# Editing a minibinder against a Flavobacteriia sigma-70 factor

Target, DNA-directed RNA polymerase sigma-70 factor (possibly one domain): MTLENIILEAKKGKRNAQNAVIEVLWNKVYHYVYNKIRNEEEAEDIAIETFTKVFTKLKLYNEDFDFTTWVISIAHNTMIDHIRKSSKLNISIDDGRNLLEILEDHPSPEEHLILKQDNDTLIKAIAKLREPYQRIIELRYIEDKTYKEIAEELNLSLPNVKVRLLRAKQLLTEVMQNNI

Starting binder, 94 residues: STTLLAVLEPDEGFIVVILLDSDGNLIITLVFNEDGEETIFIFRVTRENGEVTVELVLNTDEEETEEQMEDFYYWVRDLAFKVFDIVEALRANQ

Computed backbone of the complex, before any changes:
Amino acid sequence: MTLENIILEAKKGKRNAQNAVIEVLWNKVYHYVYNKIRNEEEAEDIAIETFTKVFTKLKLYNEDFDFTTWVISIAHNTMIDHIRKSSKLNISIDDGRNLLEILEDHPSPEEHLILKQDNDTLIKAIAKLREPYQRIIELRYIEDKTYKEIAEELNLSLPNVKVRLLRAKQLLTEVMQNNI
Amino acid sequence: STTLLAVLEPDEGFIVVILLDSDGNLIITLVFNEDGEETIFIFRVTRENGEVTVELVLNTDEEETEEQMEDFYYWVRDLAFKVFDIVEALRANQ
Repeated sequence: MTLENIILEAKKGKRNAQNAVIEVLWNKVYHYVYNKIRNEEEAEDIAIETFTKVFTKLKLYNEDFDFTTWVISIAHNTMIDHIRKSSKLNISIDDGRNLLEILEDHPSPEEHLILKQDNDTLIKAIAKLREPYQRIIELRYIEDKTYKEIAEELNLSLPNVKVRLLRAKQLLTEVMQNNI
Repeated sequence: STTLLAVLEPDEGFIVVILLDSDGNLIITLVFNEDGEETIFIFRVTRENGEVTVELVLNTDEEETEEQMEDFYYWVRDLAFKVFDIVEALRANQ
């Protein structure tokens, strides 16, 4: 039975096909996770949860993408969620390189700078932004709308609102810092 | 062969995971949690001759138009430029 046929049968909910998917991919998923977590029990738990998510989300699999890559992507996300919830962070990170400390504060300073401005200064800075960024900043900081209200008004998803707003805040901060 | 570089939380319910593969490419994962629902975007990012290319690997959200996806591509590309520069600077100091 080809992998393509196994996936099709697994989409129909056939247990023997789902078991065949696990048999084919278990070692790749487990070792991907273990190389990061370095704990056998946690890696096994994450791998089990990964396949649970794979079968729950199988309808979303776009067959134009490699299936193994898609499964590893789910394993990656499952592993990260596990790390975030852990009371003890046990991640293998390259010694002497702590990128997290360098990147962690990137979006935070923009919010603080925006909140310190009086309204006249803020309005002038907003006017210098390109239209999609100008509009979303106005909705958020002038009209005081929630993310959900912005999503409805601009016909965007909530993820899209968050990403556009983050970029708009960065651009606004650059305008305000260059004029101070 | 694959290195976890960073886990960021740029906004409430928005997690970014940055991975460096053995070929020097980035895997950047955006995870959004809203009202108990999880939306995941995975991008593969390469840099050749100073040019950064962002490829969508996975999108679990069925609603974005191609035009709306540009916001994610721009944001991911800008982040990736910074990450590549930092990684290059760290390796040069070895």

The binder's helix and strands cover a hydrophobic target patch at P159, V163 and L166, bordered by the basic K148, K162, R164 and R167. They also reach the target's H76–I80 helical stretch and its loop around L99.

Nothing here is measured in a lab: the structures and the verdict on each change are computed predictions. Each trial edits the baseline, the best design so far. Edited residues are the binder's, and their contact partners are the target's.

## Trial 1

L5→M changes a strand residue resting on L99, and W75→Q replaces a helix tryptophan covering V163 and L166. The variant scores far below the baseline. It has no reliable placement, plausibly because glutamine covers the hydrophobic patch poorly.

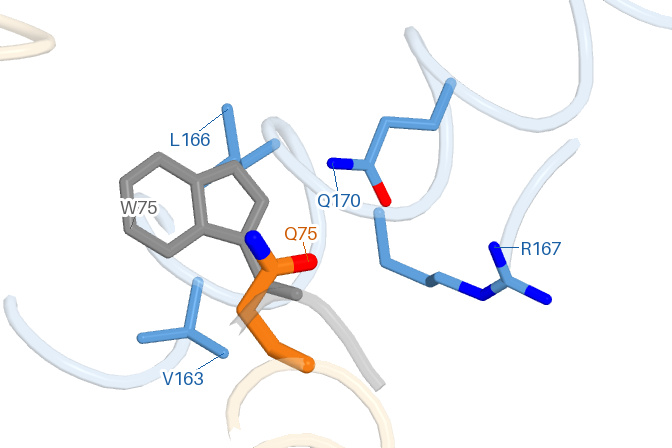
W75→Q near target V163 and L166, with the old side chain gray, the new one orange and target residues blue. Dashes in these pictures mark polar contacts in a single prediction; some don't hold up in repeat predictions, and the text doesn't count them.

## Trial 2

L5→I alters the same L99 contact, while N59→K changes a strand residue with no stable partner. The modelled interface improves, and both edits are kept. I5 still meets L99 and K59 gains no partner, so contacts do not explain the gain; isoleucine's preference for strands may contribute.

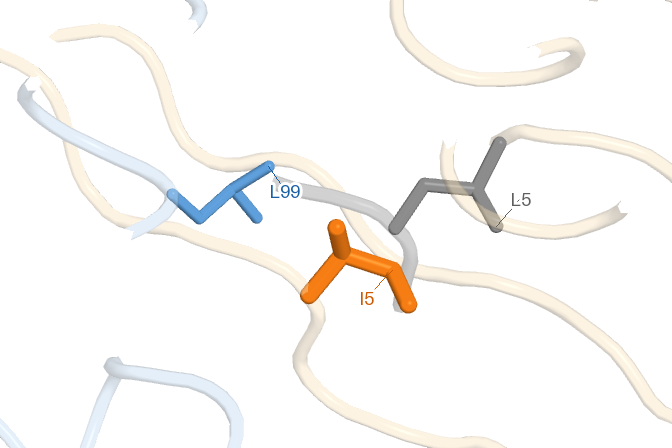
L5→I beside target L99.

## Trial 3

L8→N changes a strand contact with L103, F72→V shrinks a helix residue against P159, N160 and V163, and N93→Y alters an unengaged position. The result is far below the baseline. No dependable binding arrangement emerges, perhaps because two hydrophobic contacts are weakened together.

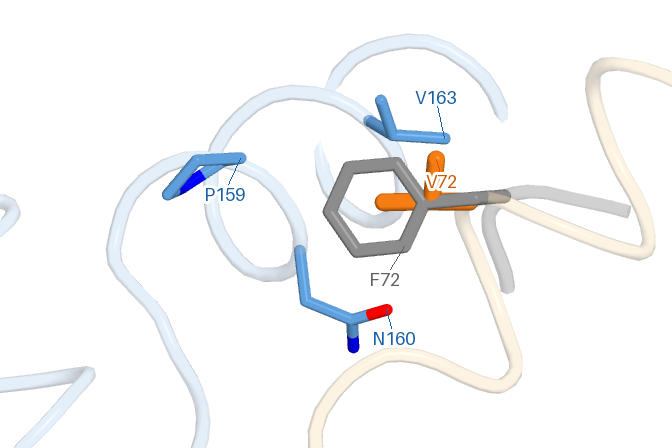
F72→V beside target P159, N160 and V163.

## Trial 4

Three acids change: D35→E at a loop salt bridge to K148, E64→R at a loop hydrogen bond to S157, and D71→A where the helix engages N160 and R164. The modelled interface deteriorates sharply. Placement becomes uncertain; losing negative charge beside a basic surface is a likely cause.

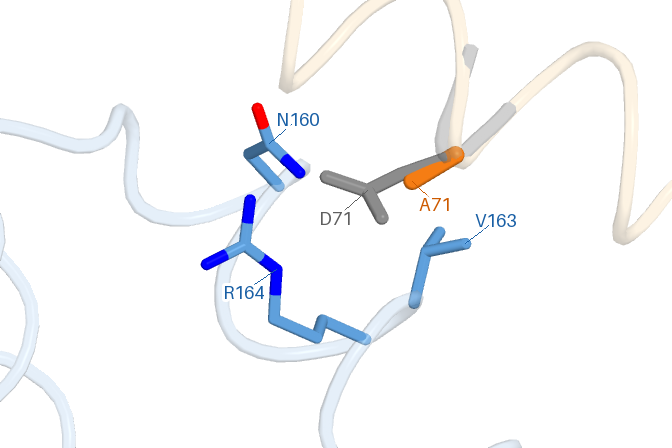
D71→A, overlaid on the earlier pose, near target N160 and R164.

## Trial 5

On the strands, L19→E replaces a leucine grazing I83, and T29→Y a threonine hydrogen-bonded to H76. E70→Q alters a helix position without a partner. This variant scores above the baseline and replaces it. E19 forms a salt bridge with K36 and Y29 lies against H76; either could account for the gain.

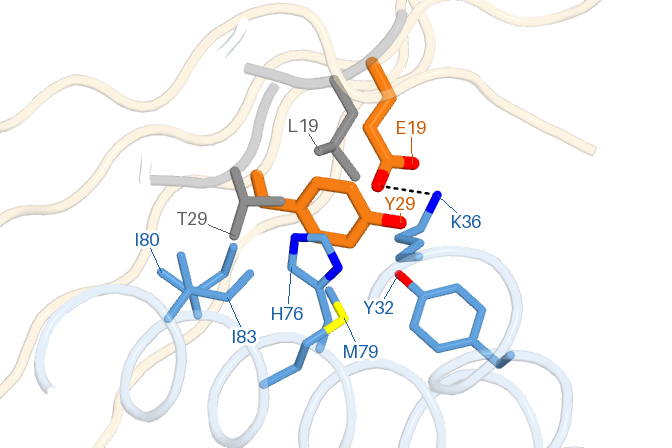
L19→E and T29→Y near target Y32, K36 and H76.

## Trial 6

P10→E changes a loop residue brushing L166, E19→H the K36 salt-bridge partner, E38→S an acid near D81, and K82→W a helix residue skimming L103 and Q170. Together they score far below the baseline. The binder shifts, W82 meets H106, and H19 hardly reaches K36. The shift and the lost charge pair may both matter.

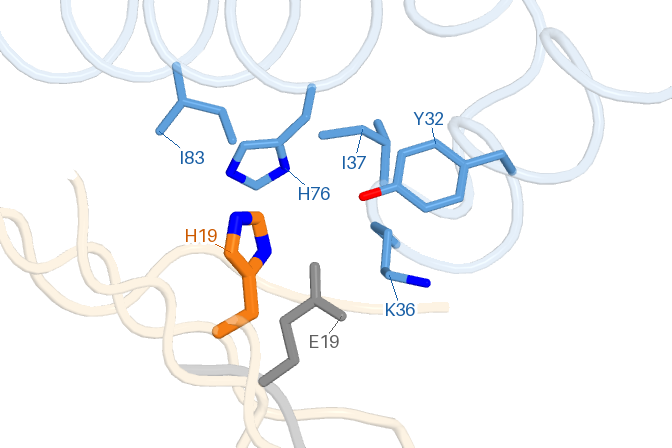
E19→H near target Y32, K36 and H76.

## Trial 7

P10→I changes the light L166 contact, Y29→T removes the ring against H76, and Q68→N shortens a helix residue touching L156 and the N155 backbone. The modelled interface deteriorates. I10 meets L166 and N68 meets N160, but T29 has no lasting contact, suggesting that lost H76 packing contributes.

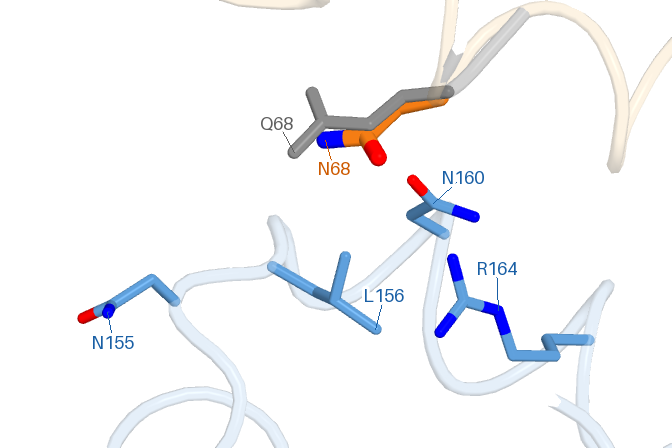
Q68→N near target N155, L156 and N160.

## Trial 8

L4→F and E34→R change strand residues against I91 and L158 respectively, and K82→M alters the faint L103 and Q170 contacts. The design falls far below the baseline. It cannot be placed reliably: arginine may be repelled by nearby target lysines, or phenylalanine may crowd its site.

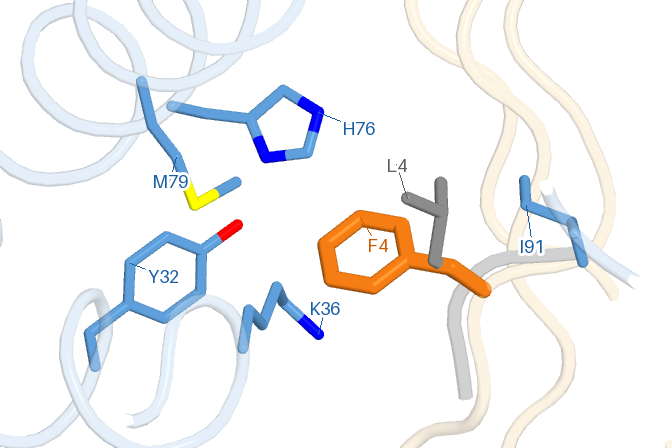
L4→F, overlaid on the earlier pose, near target M79 and I91.

## Trial 9

I5→L restores leucine beside L99, D11→N neutralizes a loop residue hydrogen-bonded to Y147, and F32→Y adds a hydroxyl to a strand ring against P159, K162 and V163. A large deterioration follows. The model finds no convincing arrangement, possibly because the hydroxyl fits poorly in this largely nonpolar spot.

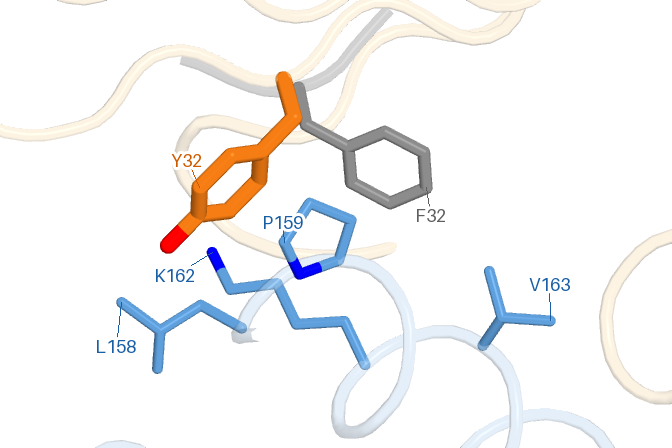
F32→Y beside target P159, K162 and V163.

## Trial 10

V17→T and V31→T add hydroxyls to strand positions, the first against H76 and I80, the second against N77. K59→N changes a residue now touching F65, and Q68→L removes the hydrogen bond to the N155 backbone. The modelled interface improves, and all four edits carry forward.

T17 hydrogen-bonds to H76 and T31 to N77, both retaining their packing. N59 adds a backbone hydrogen bond with N62, while L68 only grazes the target. Threonine probably suits this partly polar helix face by adding a bonding group to a valine-like shape. Binder E19 also trades K36 for Y32.

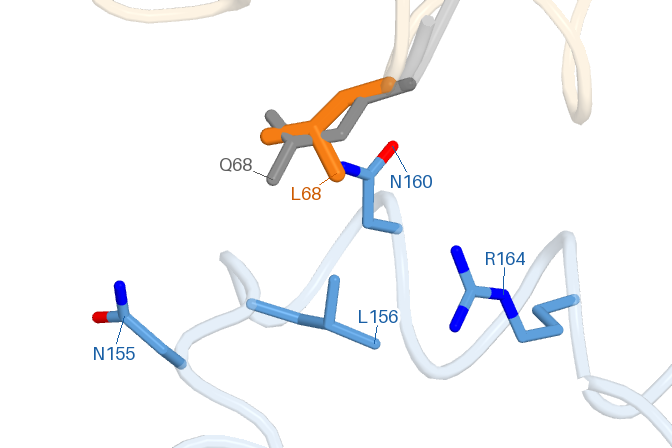
Q68→L near target N155, L156 and N160.

## Trial 11

Y29→A removes the ring on H76, and E34→H replaces an acid that touches L158 and pairs with K162. This pair scores far below the baseline. A29 scarcely reaches H76, and H34 keeps L158 but loses the salt bridge; both losses are plausible causes.

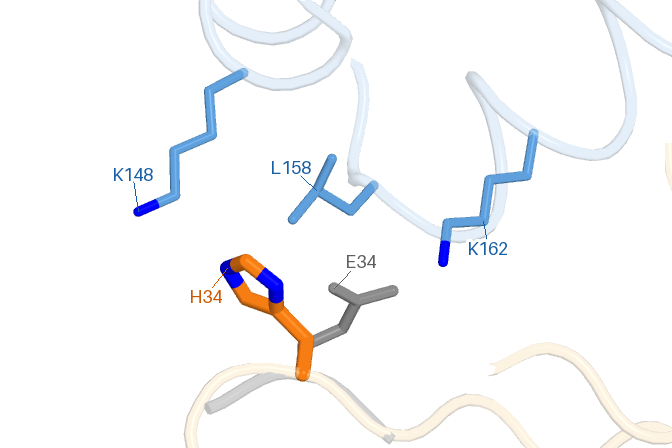
E34→H near target K148, L158 and K162.

## Trial 12

On the first strand, T3→V changes a contact with D94, while I5→L and A6→W change residues lightly touching L99 and L100. The variant scores below the baseline. V3 and L5 form backbone hydrogen bonds with I93 and I91, and W6 meets L99. Losses elsewhere, including binder E19's bond to H76, may outweigh these gains.

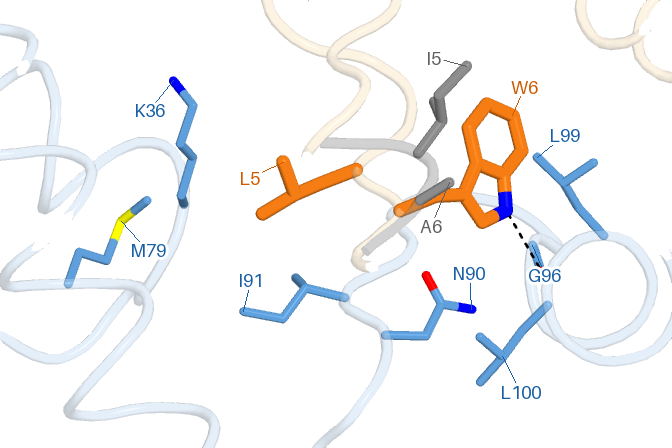
I5→L and A6→W near target I91, L99 and L100.

## Trial 13

The edits are L4→M, now against I80; E34→Y, at L158 and K162; L56→K, against F65; and E64→L, at the S157 hydrogen bond. The modelled interface deteriorates. Packing largely persists, but Y34 lacks the salt bridge and L64 the hydrogen bond, which may explain the decline.

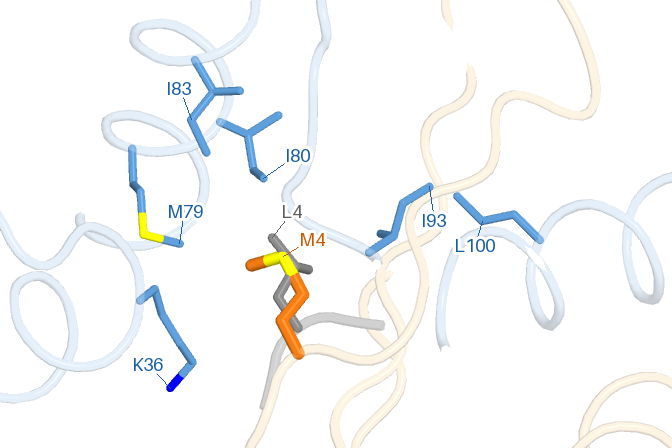
L4→M near target K36 and I80.

## Trial 14

Y29→T and F72→L remove rings from H76 and the P159 patch respectively. E38→R reverses a charge engaging K57 and N77, and T60→S trims a loop residue brushing W70. The outcome is far below the baseline. R38 pairs with D81 but sits near K53, and L72 retains only V163. Reduced aromatic packing is one likely cost.

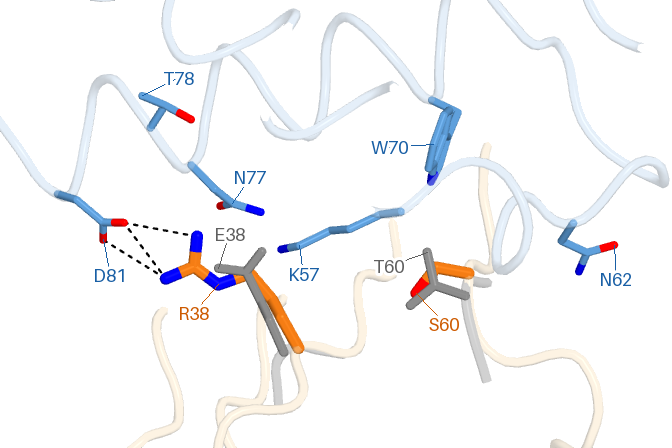
E38→R and T60→S near target K57, N62, W70 and D81.

## Trial 15

D11→E lengthens the acid bonded to Y147, and I15→D replaces a strand residue lying against R84. The variant scores about level with the baseline, which stays. E11 adds a salt bridge to K169 and D15 one to R84, but binder E9 loses its own to R84, so the changes may cancel.

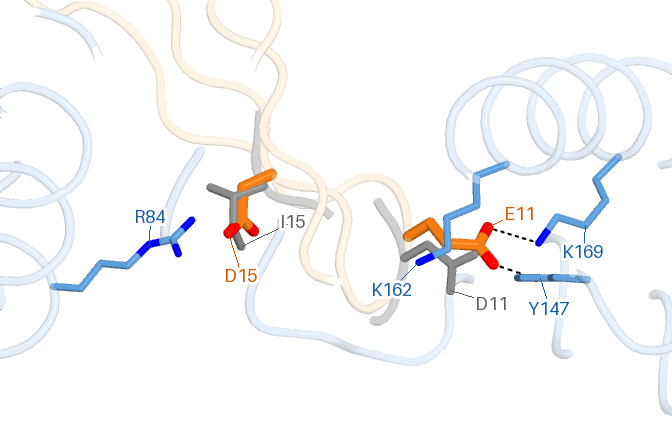
D11→E and I15→D near target R84, Y147 and K169.

## Trial 16

T2→V changes a residue hydrogen-bonded to K36, F32→E the ring against P159, K162 and V163, and R77→H a helix charge near R167. The modelled interface deteriorates greatly. V2 loses its bonds, and E32 pairs with K162 but leaves V163. A salt bridge seems a poor substitute for the ring's hydrophobic cover.

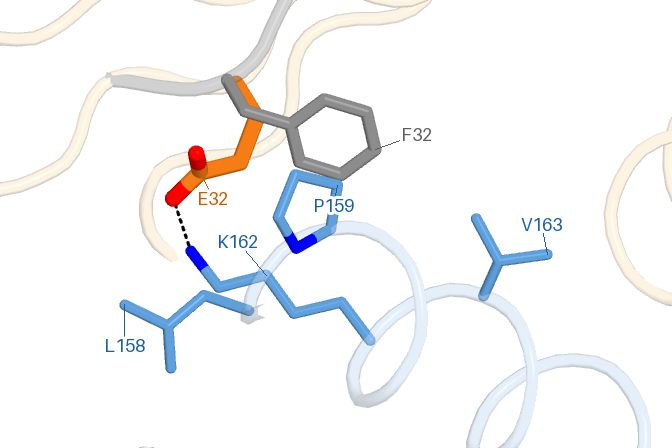
F32→E beside target P159, K162 and V163.

## The final design

The best design comes from trial 10 and scores far above the start, with a confidently predicted interface. It carries L5→I, V17→T, L19→E, T29→Y, V31→T, Q68→L and E70→Q; position 59 has returned to asparagine.

Final sequence: STTLIAVLEPDEGFIVTIELDSDGNLIIYLTFNEDGEETIFIFRVTRENGEVTVELVLNTDEEETEELMQDFYYWVRDLAFKVFDIVEALRANQ

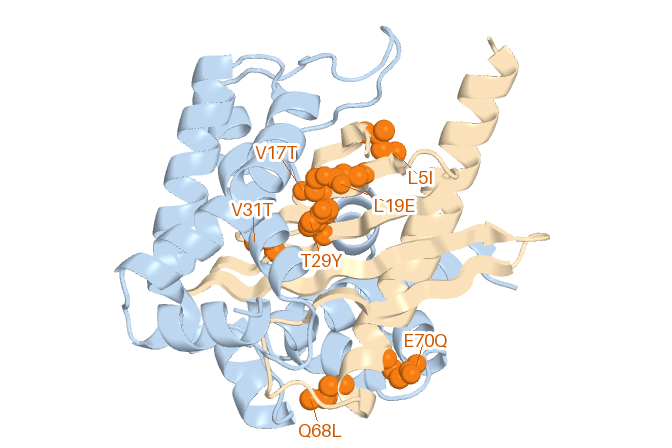
The final complex, with the target pale blue, the binder pale orange and side chains that differ from the start as orange spheres.

## What this target wants

Every trial combines edits, so individual preferences are inferred. The predictions favor binder F32, F72 and W75 over the target's P159, V163 and L166 patch, surrounded by binder acids E34, D35, D71 and D78 pairing with target K162, K148, R164 and R167. Around target H76 and N77, they favor side chains that pack or hydrogen-bond: threonines at binder 17 and 31, glutamate at 19 and tyrosine at 29.

They disfavor shrinking those aromatic residues, making the three over the patch more polar, or removing the acids at binder 34 and 71. New contacts appear to offer little when they displace existing ones.